# A nanobody against the mRNA interferase YoeB

Target, YoeB from Candidatus Daviesbacteria: MKPMRPKQILYTSHFLRQIKKIPGEEKKLLGKFEKIFRQDCFDCRLKTHKLSGKLDGFWACSVSYKTRILFEVGKDNVVTLNDIGSHDIYK

Starting nanobody: EVQLVESGGGLVKPGGSLRLSCAASGFALSDYSLAWFRQAPGKEREFVSAIYVLGGTDYADSVKGRFTISRDNAKNSLYLQMNSLRAEDTAVYYCAASPGGSRESFGNPNAVWGQGTLVTVSS

Here is the predicted structure of the unmutated complex.
């Protein structure tokens, strides 16, 4: 994947609500994840991959083996974080 | 009414330390990315540090290793611990809150800004 530094990162209201449900142990990993993501949302450590089907146009990446983030890349490298959670984010 | 109010500025000698505080009222800081900016006389406002919604921190190169940003959601407050202060750190320091997650998001119209607190580093 070509590196991509997000020009802006936006959070949906849904994302902000879901982040409050993340267990405290997983929350400690979010800061490290965010630092990597802000420099390159396609960094290999994030295991970022494009989704298809019902989620066509979305990307998924890993905070941990338990926790995934769903995001979109818009024009001018504006990135929107749509959802965070376990396997259920793919529904 | 939404407000950010900075405090903790003052006069300090080179090599000294200060801790800045920023208290929010009228909204909960936990949903926002938070930052410190500063403006020296005759200069443009410049980024100092941010702590984003997910807890990731960001520092200008000029302050890395000397400044530490932190937040306390229970007290609805943002802090900047400034160590090893230098004359070039002299500025009015502003806190800001943004619903976005990048340095650029603090320039958007939906960002909230404080009025500033003066830090003077002088012999």
């Amino acid at each position: 994947m070509k590196p991509m530094r997000p020009k802006q990162i936006l959070y949906t209201s849904h994302f902000l609500r879901q982040i409050k449900k993340i267990p405290g142990e997983e929350k400690k990993l979010l800061g490290k994840f965010e630092k990597i993501f802000r420099q390159d949302c396609f960094d290999c450590r994030l295991k970022t991959h494009k989704l298809s089907g019902k989620l066509d146009g979305f990307w998924a990446c890993s905070v941990s083996y338990k926790t995934r983030i769903l995001f979109e890349v818009g024009k001018d490298n504006v990135v929107t974080l749509n959802d965070i959670g376990s396997h259920d984010i793919y529904k | 009414e939404v407000q950010l109010v900075e405090s903790g500025g003052g006069l300090v000698k080179p090599g000294g330390s200060l801790r800045l505080s920023c208290a929010a009222s009228g909204f909960a800081l936990s949903d926002y990315s938070l930052a410190w900016f500063r403006q020296a006389p005759g200069k443009e406002r410049e980024f100092v540090s941010a702590i984003y919604v997910l807890g990731g921190t960001d520092y200008a190169d000029s302050v890395k290793g000397r400044f530490t940003i932190s937040r306390d959601n229970a007290k609805n407050s943002l802090y900047l611990q400034m160590n090893s202060l230098r004359a070039e750190d002299t500025a009015v320091y502003y806190c800001a809150a943004s619903p976005g997650g990048s340095r650029e998001s603090f320039g958007n119209p939906n960002a909230v800004w404080g009025q500033g607190t003066l830090v003077t580093v002088s012999s």

The site combines a target strand (Q8, I9, Y11) with a helical surface carrying hydrophobic residues (F15, I19, L30, F33) and charged ones (K20, E34, R38). The nanobody's CDR2 lies against the helical surface, CDR3 follows the strand, and CDR1 reaches target K20. Numbering is sequential along each chain, and residues belong to the binder unless marked as the target's.

All structures and binding effects here come from computed models of the complex, with nothing measured. Each candidate is compared with the baseline, the best design so far.

## The CDR loops across the site

What does S33Y do in CDR1? The modelled interaction gets much weaker. Serine grazes target Y11, while tyrosine only brushes target R38. The G101 backbone gains a hydrogen bond to target R38, but D31 loses its salt bridge to target K20 and N108 its bond to target Q8, suggesting that the ring disturbs the fit.

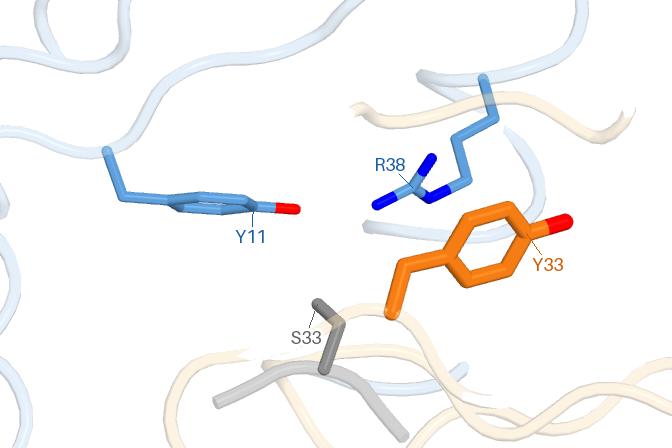
S33Y near target Y11 and R38, with the old side chain gray, the new one orange and target residues blue. Here and below, any dashes link polar atoms that lie close in one sampled model; the text counts only contacts that most of the models share.

How does N108G in CDR3 fare? It strengthens the modelled interaction and joins the baseline. Glycine gives up the asparagine's hydrogen bond to target Q8 and makes no lasting contact itself. S102 now bonds to that glutamine and may be the better-placed partner.

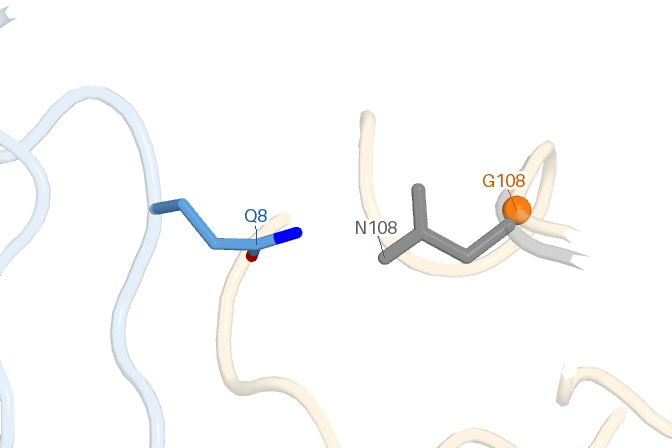
N108G beside target Q8.

What follows from L54Y in CDR2? Predicted binding is far weaker. Leucine nestles against target F15, I19, L30, F33 and E34, whereas the tyrosine candidate cannot be placed reliably. A larger ring with a polar tip probably fits this mostly hydrophobic pocket poorly.

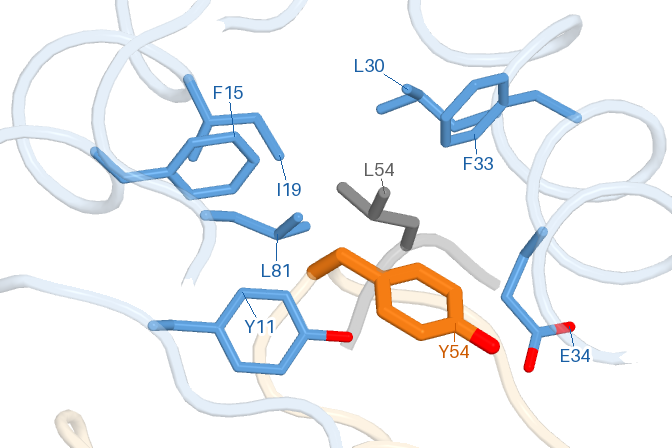
L54Y among target Y11, F15, I19, L30, F33, E34 and L81.

How does S33I in CDR1 compare? The modelled interaction weakens sharply. Isoleucine trades serine's light touch on target Y11 for packing against target R38, and the nanobody shifts. New contacts form, including a salt bridge from D58 to target K35, but apparently cannot offset losing the D31 salt bridge and the backbone bonds from L54 to target G31 and from G56 to target E34.

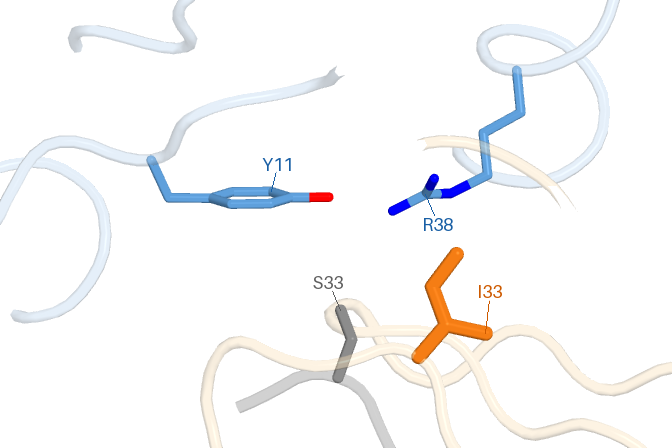
S33I with target Y11 and R38.

## The strand and its helical flank

What happens with G101M in CDR3? The computed interaction becomes much weaker. Methionine keeps glycine's backbone hydrogen bond to target I9 and adds packing against target I9, Y11, E34 and L81. However, S102 loses its bonds to target K7 and Q8, so the extra packing may come at the expense of the loop's alignment.

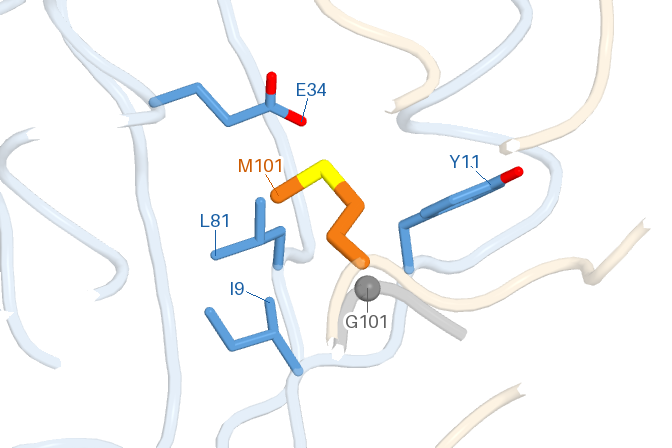
G101M with target I9, Y11, E34 and L81.

Where does D58N in CDR2 leave the design? Its predicted binding is far weaker. Aspartate rests against target R38, while asparagine holds no stable contact. The T57 backbone also loses its bond to that arginine, although G101 gains one. With size nearly unchanged, the missing negative charge is the likely cause.

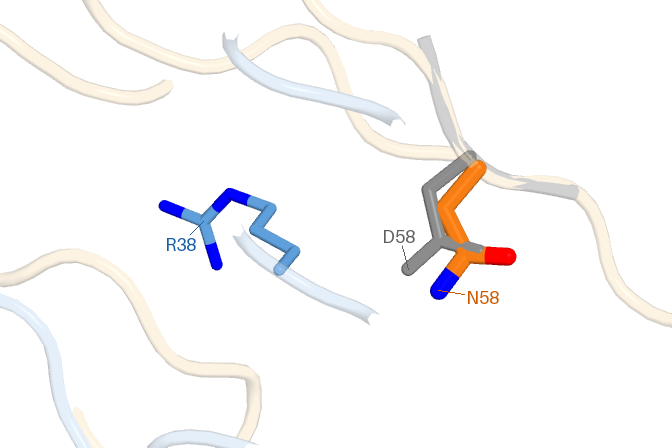
D58N beside target R38.

What is the effect of S102T in CDR3? The modelled interaction gets stronger, and the substitution is carried forward. Threonine keeps the hydrogen bond to target Q8, though not the one to the target K7 backbone, and packs against target Q8 and I9. S105 also bonds to target Q8. The added methyl group plausibly supplies packing while leaving the hydroxyl available.

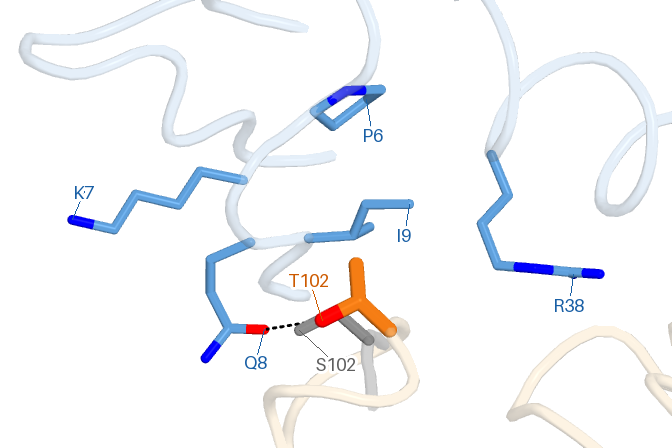
S102T with target P6, K7, Q8, I9 and R38.

How does CDR1 respond to S33K? Modelled binding weakens greatly. Like serine, lysine merely skims the target strand. Meanwhile, G100 and R103 gain strand contacts, but G101 loses its backbone bond to target I9 and T102 lets go of target Q8. The long side chain seems to push CDR3 into a poorer arrangement.

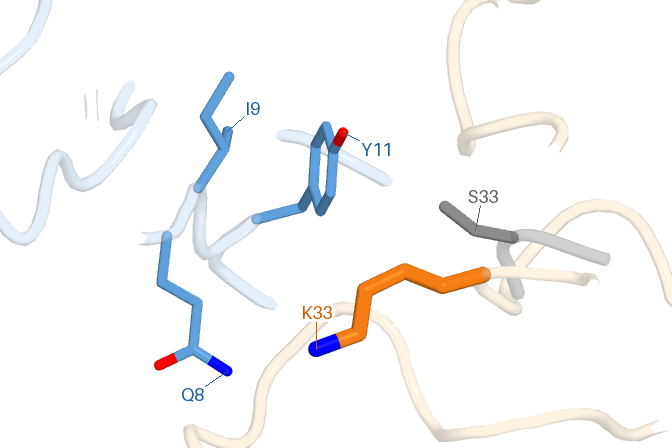
S33K near target Q8, I9 and Y11.

What comes of G100A in CDR3? The modelled interaction is essentially unchanged, and the baseline keeps glycine. Either residue makes only glancing contact with the target from Q8 to Y11, so the methyl group appears tolerated without contributing.

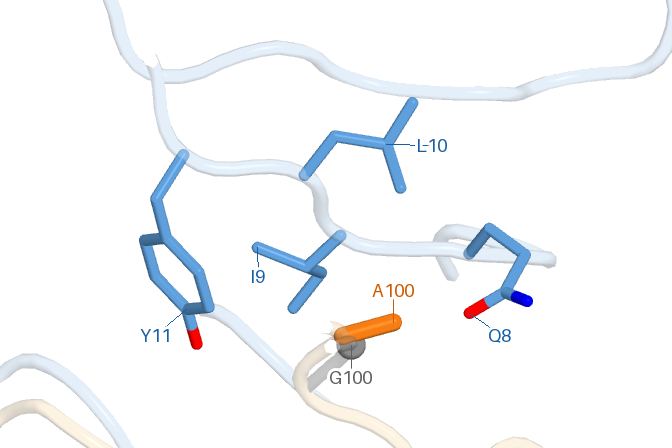
G100A along target Q8, I9, L10 and Y11.

How does Y52Q in CDR2 turn out? The predicted interaction is much weaker. Glutamine still lies against target E34 and R38, so the local contacts do not explain the drop. The broad aromatic face may support those side chains better. Farther away, T102 shifts its packing from target I9 to target K7, and S105 loses its bond to target Q8.

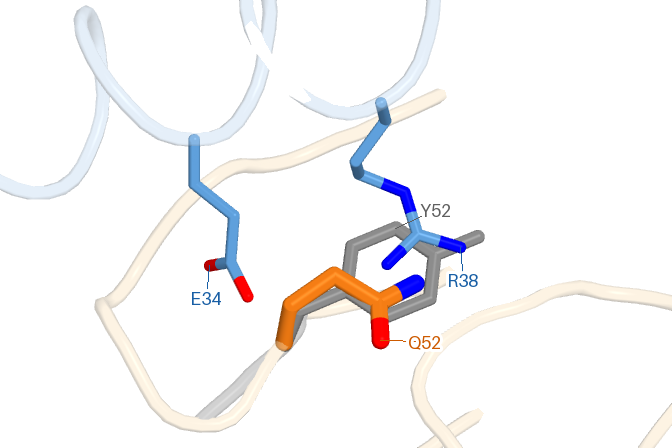
Y52Q against target E34 and R38.

What does G101F do in CDR3? It makes modelled binding far weaker. Glycine pairs its backbone with target I9, but phenylalanine leaves the binding geometry uncertain. There is probably too little room for a ring so close to the strand.

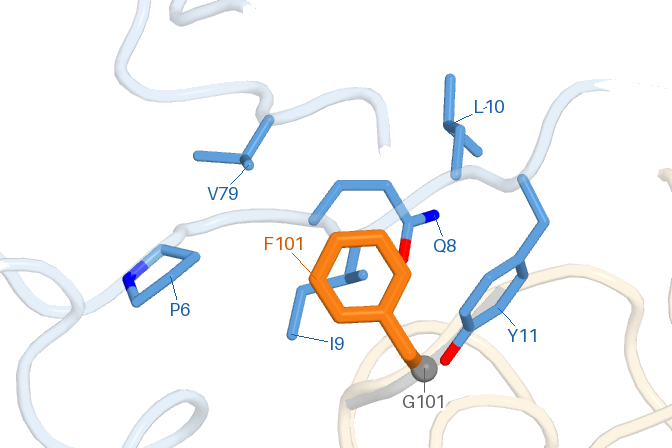
G101F laid onto the earlier design's pose, with target P6, Q8, I9, L10, Y11 and V79.

## The CDR2 turn and the CDR3 edge

What is the result of L54W in CDR2? The computed interaction weakens greatly. Leucine fills the hydrophobic pocket while its backbone bonds to target G31 and E34, and tryptophan yields no trustworthy arrangement. Hydrophobic character alone seems insufficient when the side chain is this large.

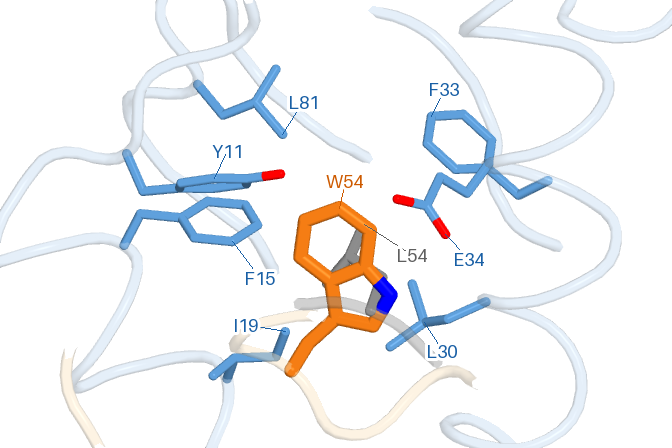
L54W among target Y11, F15, I19, L30, F33, E34 and L81.

How does G56R in CDR2 fare? Predicted binding becomes much weaker. Glycine offers a backbone hydrogen bond to target E34, while the arginine candidate has no dependable placement. Although arginine could pair with that glutamate, its bulk and the nearby positive charge of target R38 may work against it.

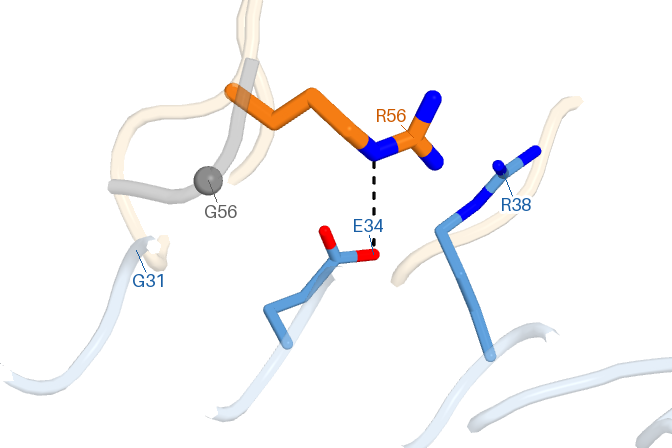
G56R near target G31, E34 and R38.

What about D58K in CDR2? The modelled interaction gets weaker. In this baseline, aspartate packs against target R38 and forms a salt bridge with it, whereas lysine hardly reaches it. This fits a preference for negative charge. A new backbone bond from V53 to target E34 may soften the loss.

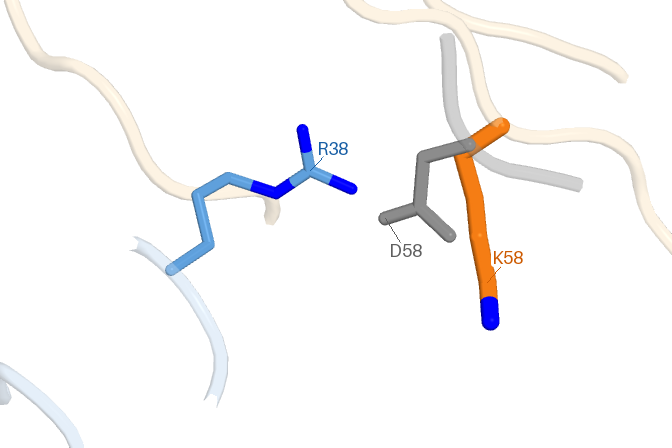
D58K beside target R38.

Where does G101Y in CDR3 lead? The result is a far weaker modelled interaction. Glycine's backbone pairing with target I9 gives way to a complex too uncertain to interpret. Together with methionine and phenylalanine, tyrosine suggests that bulk here disrupts the loop's approach to the strand.

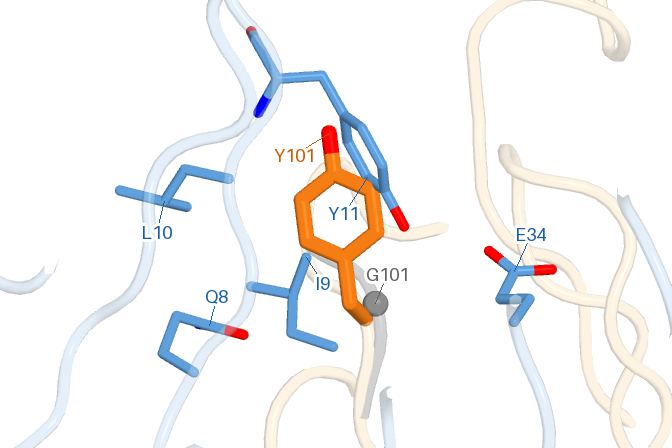
G101Y laid onto the earlier design's pose, with target Q8, I9, L10, Y11 and E34.

What happens with G56S in CDR2? The modelled interaction grows stronger, and this candidate becomes the baseline. Serine retains the backbone bond to target E34, adds hydrogen bonds to target E34 and R38, and sits against target G31, E34 and K35. The V53 backbone also bonds to target E34. A short polar side chain apparently fits where arginine does not.

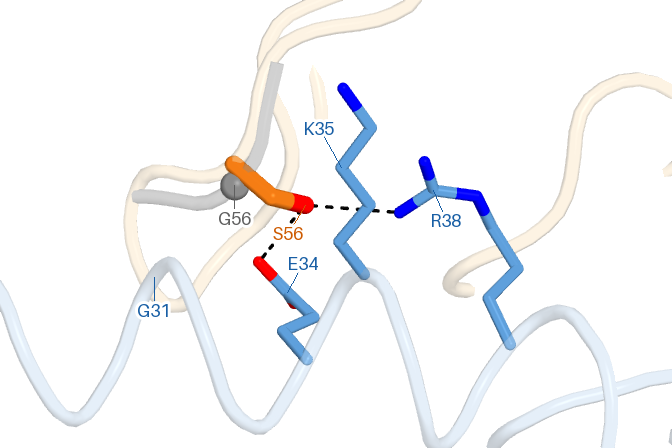
G56S with target G31, E34, K35 and R38.

How does L54V in CDR2 compare? Predicted binding is much weaker. Valine contacts target Y11, F15, L30 and E34 but misses target I19 and F33, and leucine's backbone bonds disappear. Y52, V53 and G55 also lose contacts with target E34. Since larger residues fail too, the pocket appears to select for leucine's length and shape.

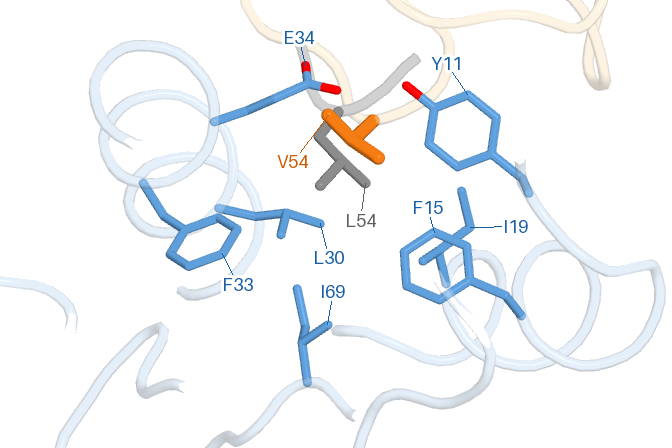
L54V among target Y11, F15, I19, L30, F33, E34 and I69.

## The whole interface

The top-ranked design carries N108G + S102T + G56S, and its modelled interaction is far stronger than that of the starting nanobody.

Final nanobody: EVQLVESGGGLVKPGGSLRLSCAASGFALSDYSLAWFRQAPGKEREFVSAIYVLGSTDYADSVKGRFTISRDNAKNSLYLQMNSLRAEDTAVYYCAASPGGTRESFGGPNAVWGQGTLVTVSS

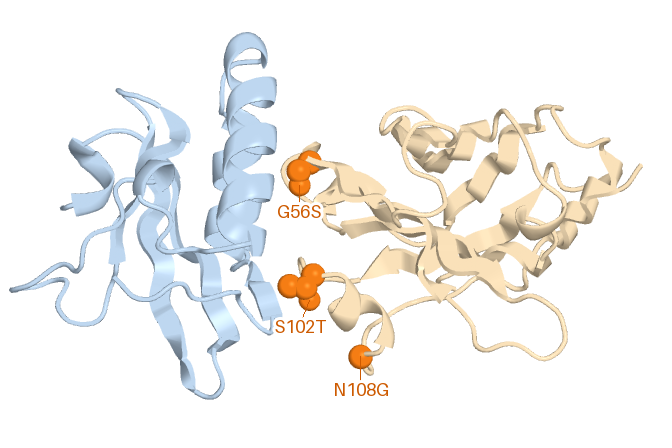
The final complex, with the target pale blue, the binder pale orange and side chains that differ from the start as orange spheres.

On the helical surface, the predictions favor leucine at binder position 54 to fill the hydrophobic pocket, with the surrounding CDR2 backbone bonding to target E34. They also favor an aromatic residue at 52 and a small hydroxyl-bearing one at 56. Aspartate is preferred at 58, although its contact with target R38 does not persist in the final model.

Along the strand, they favor glycine at binder position 101, threonine at 102 for combined hydrogen bonding and packing, and glycine over asparagine at 108. Salt bridges from D31 to target K20 and from E104 to target R5 complete the predicted interface.

The models argue against enlarging S33, placing bulky residues at 101 or arginine at 56, resizing L54, and removing the ring at 52 or the negative charge at 58. Added contacts appear most useful when they leave the backbone bonds of CDR2 and CDR3, and the neighbouring contacts, largely in place.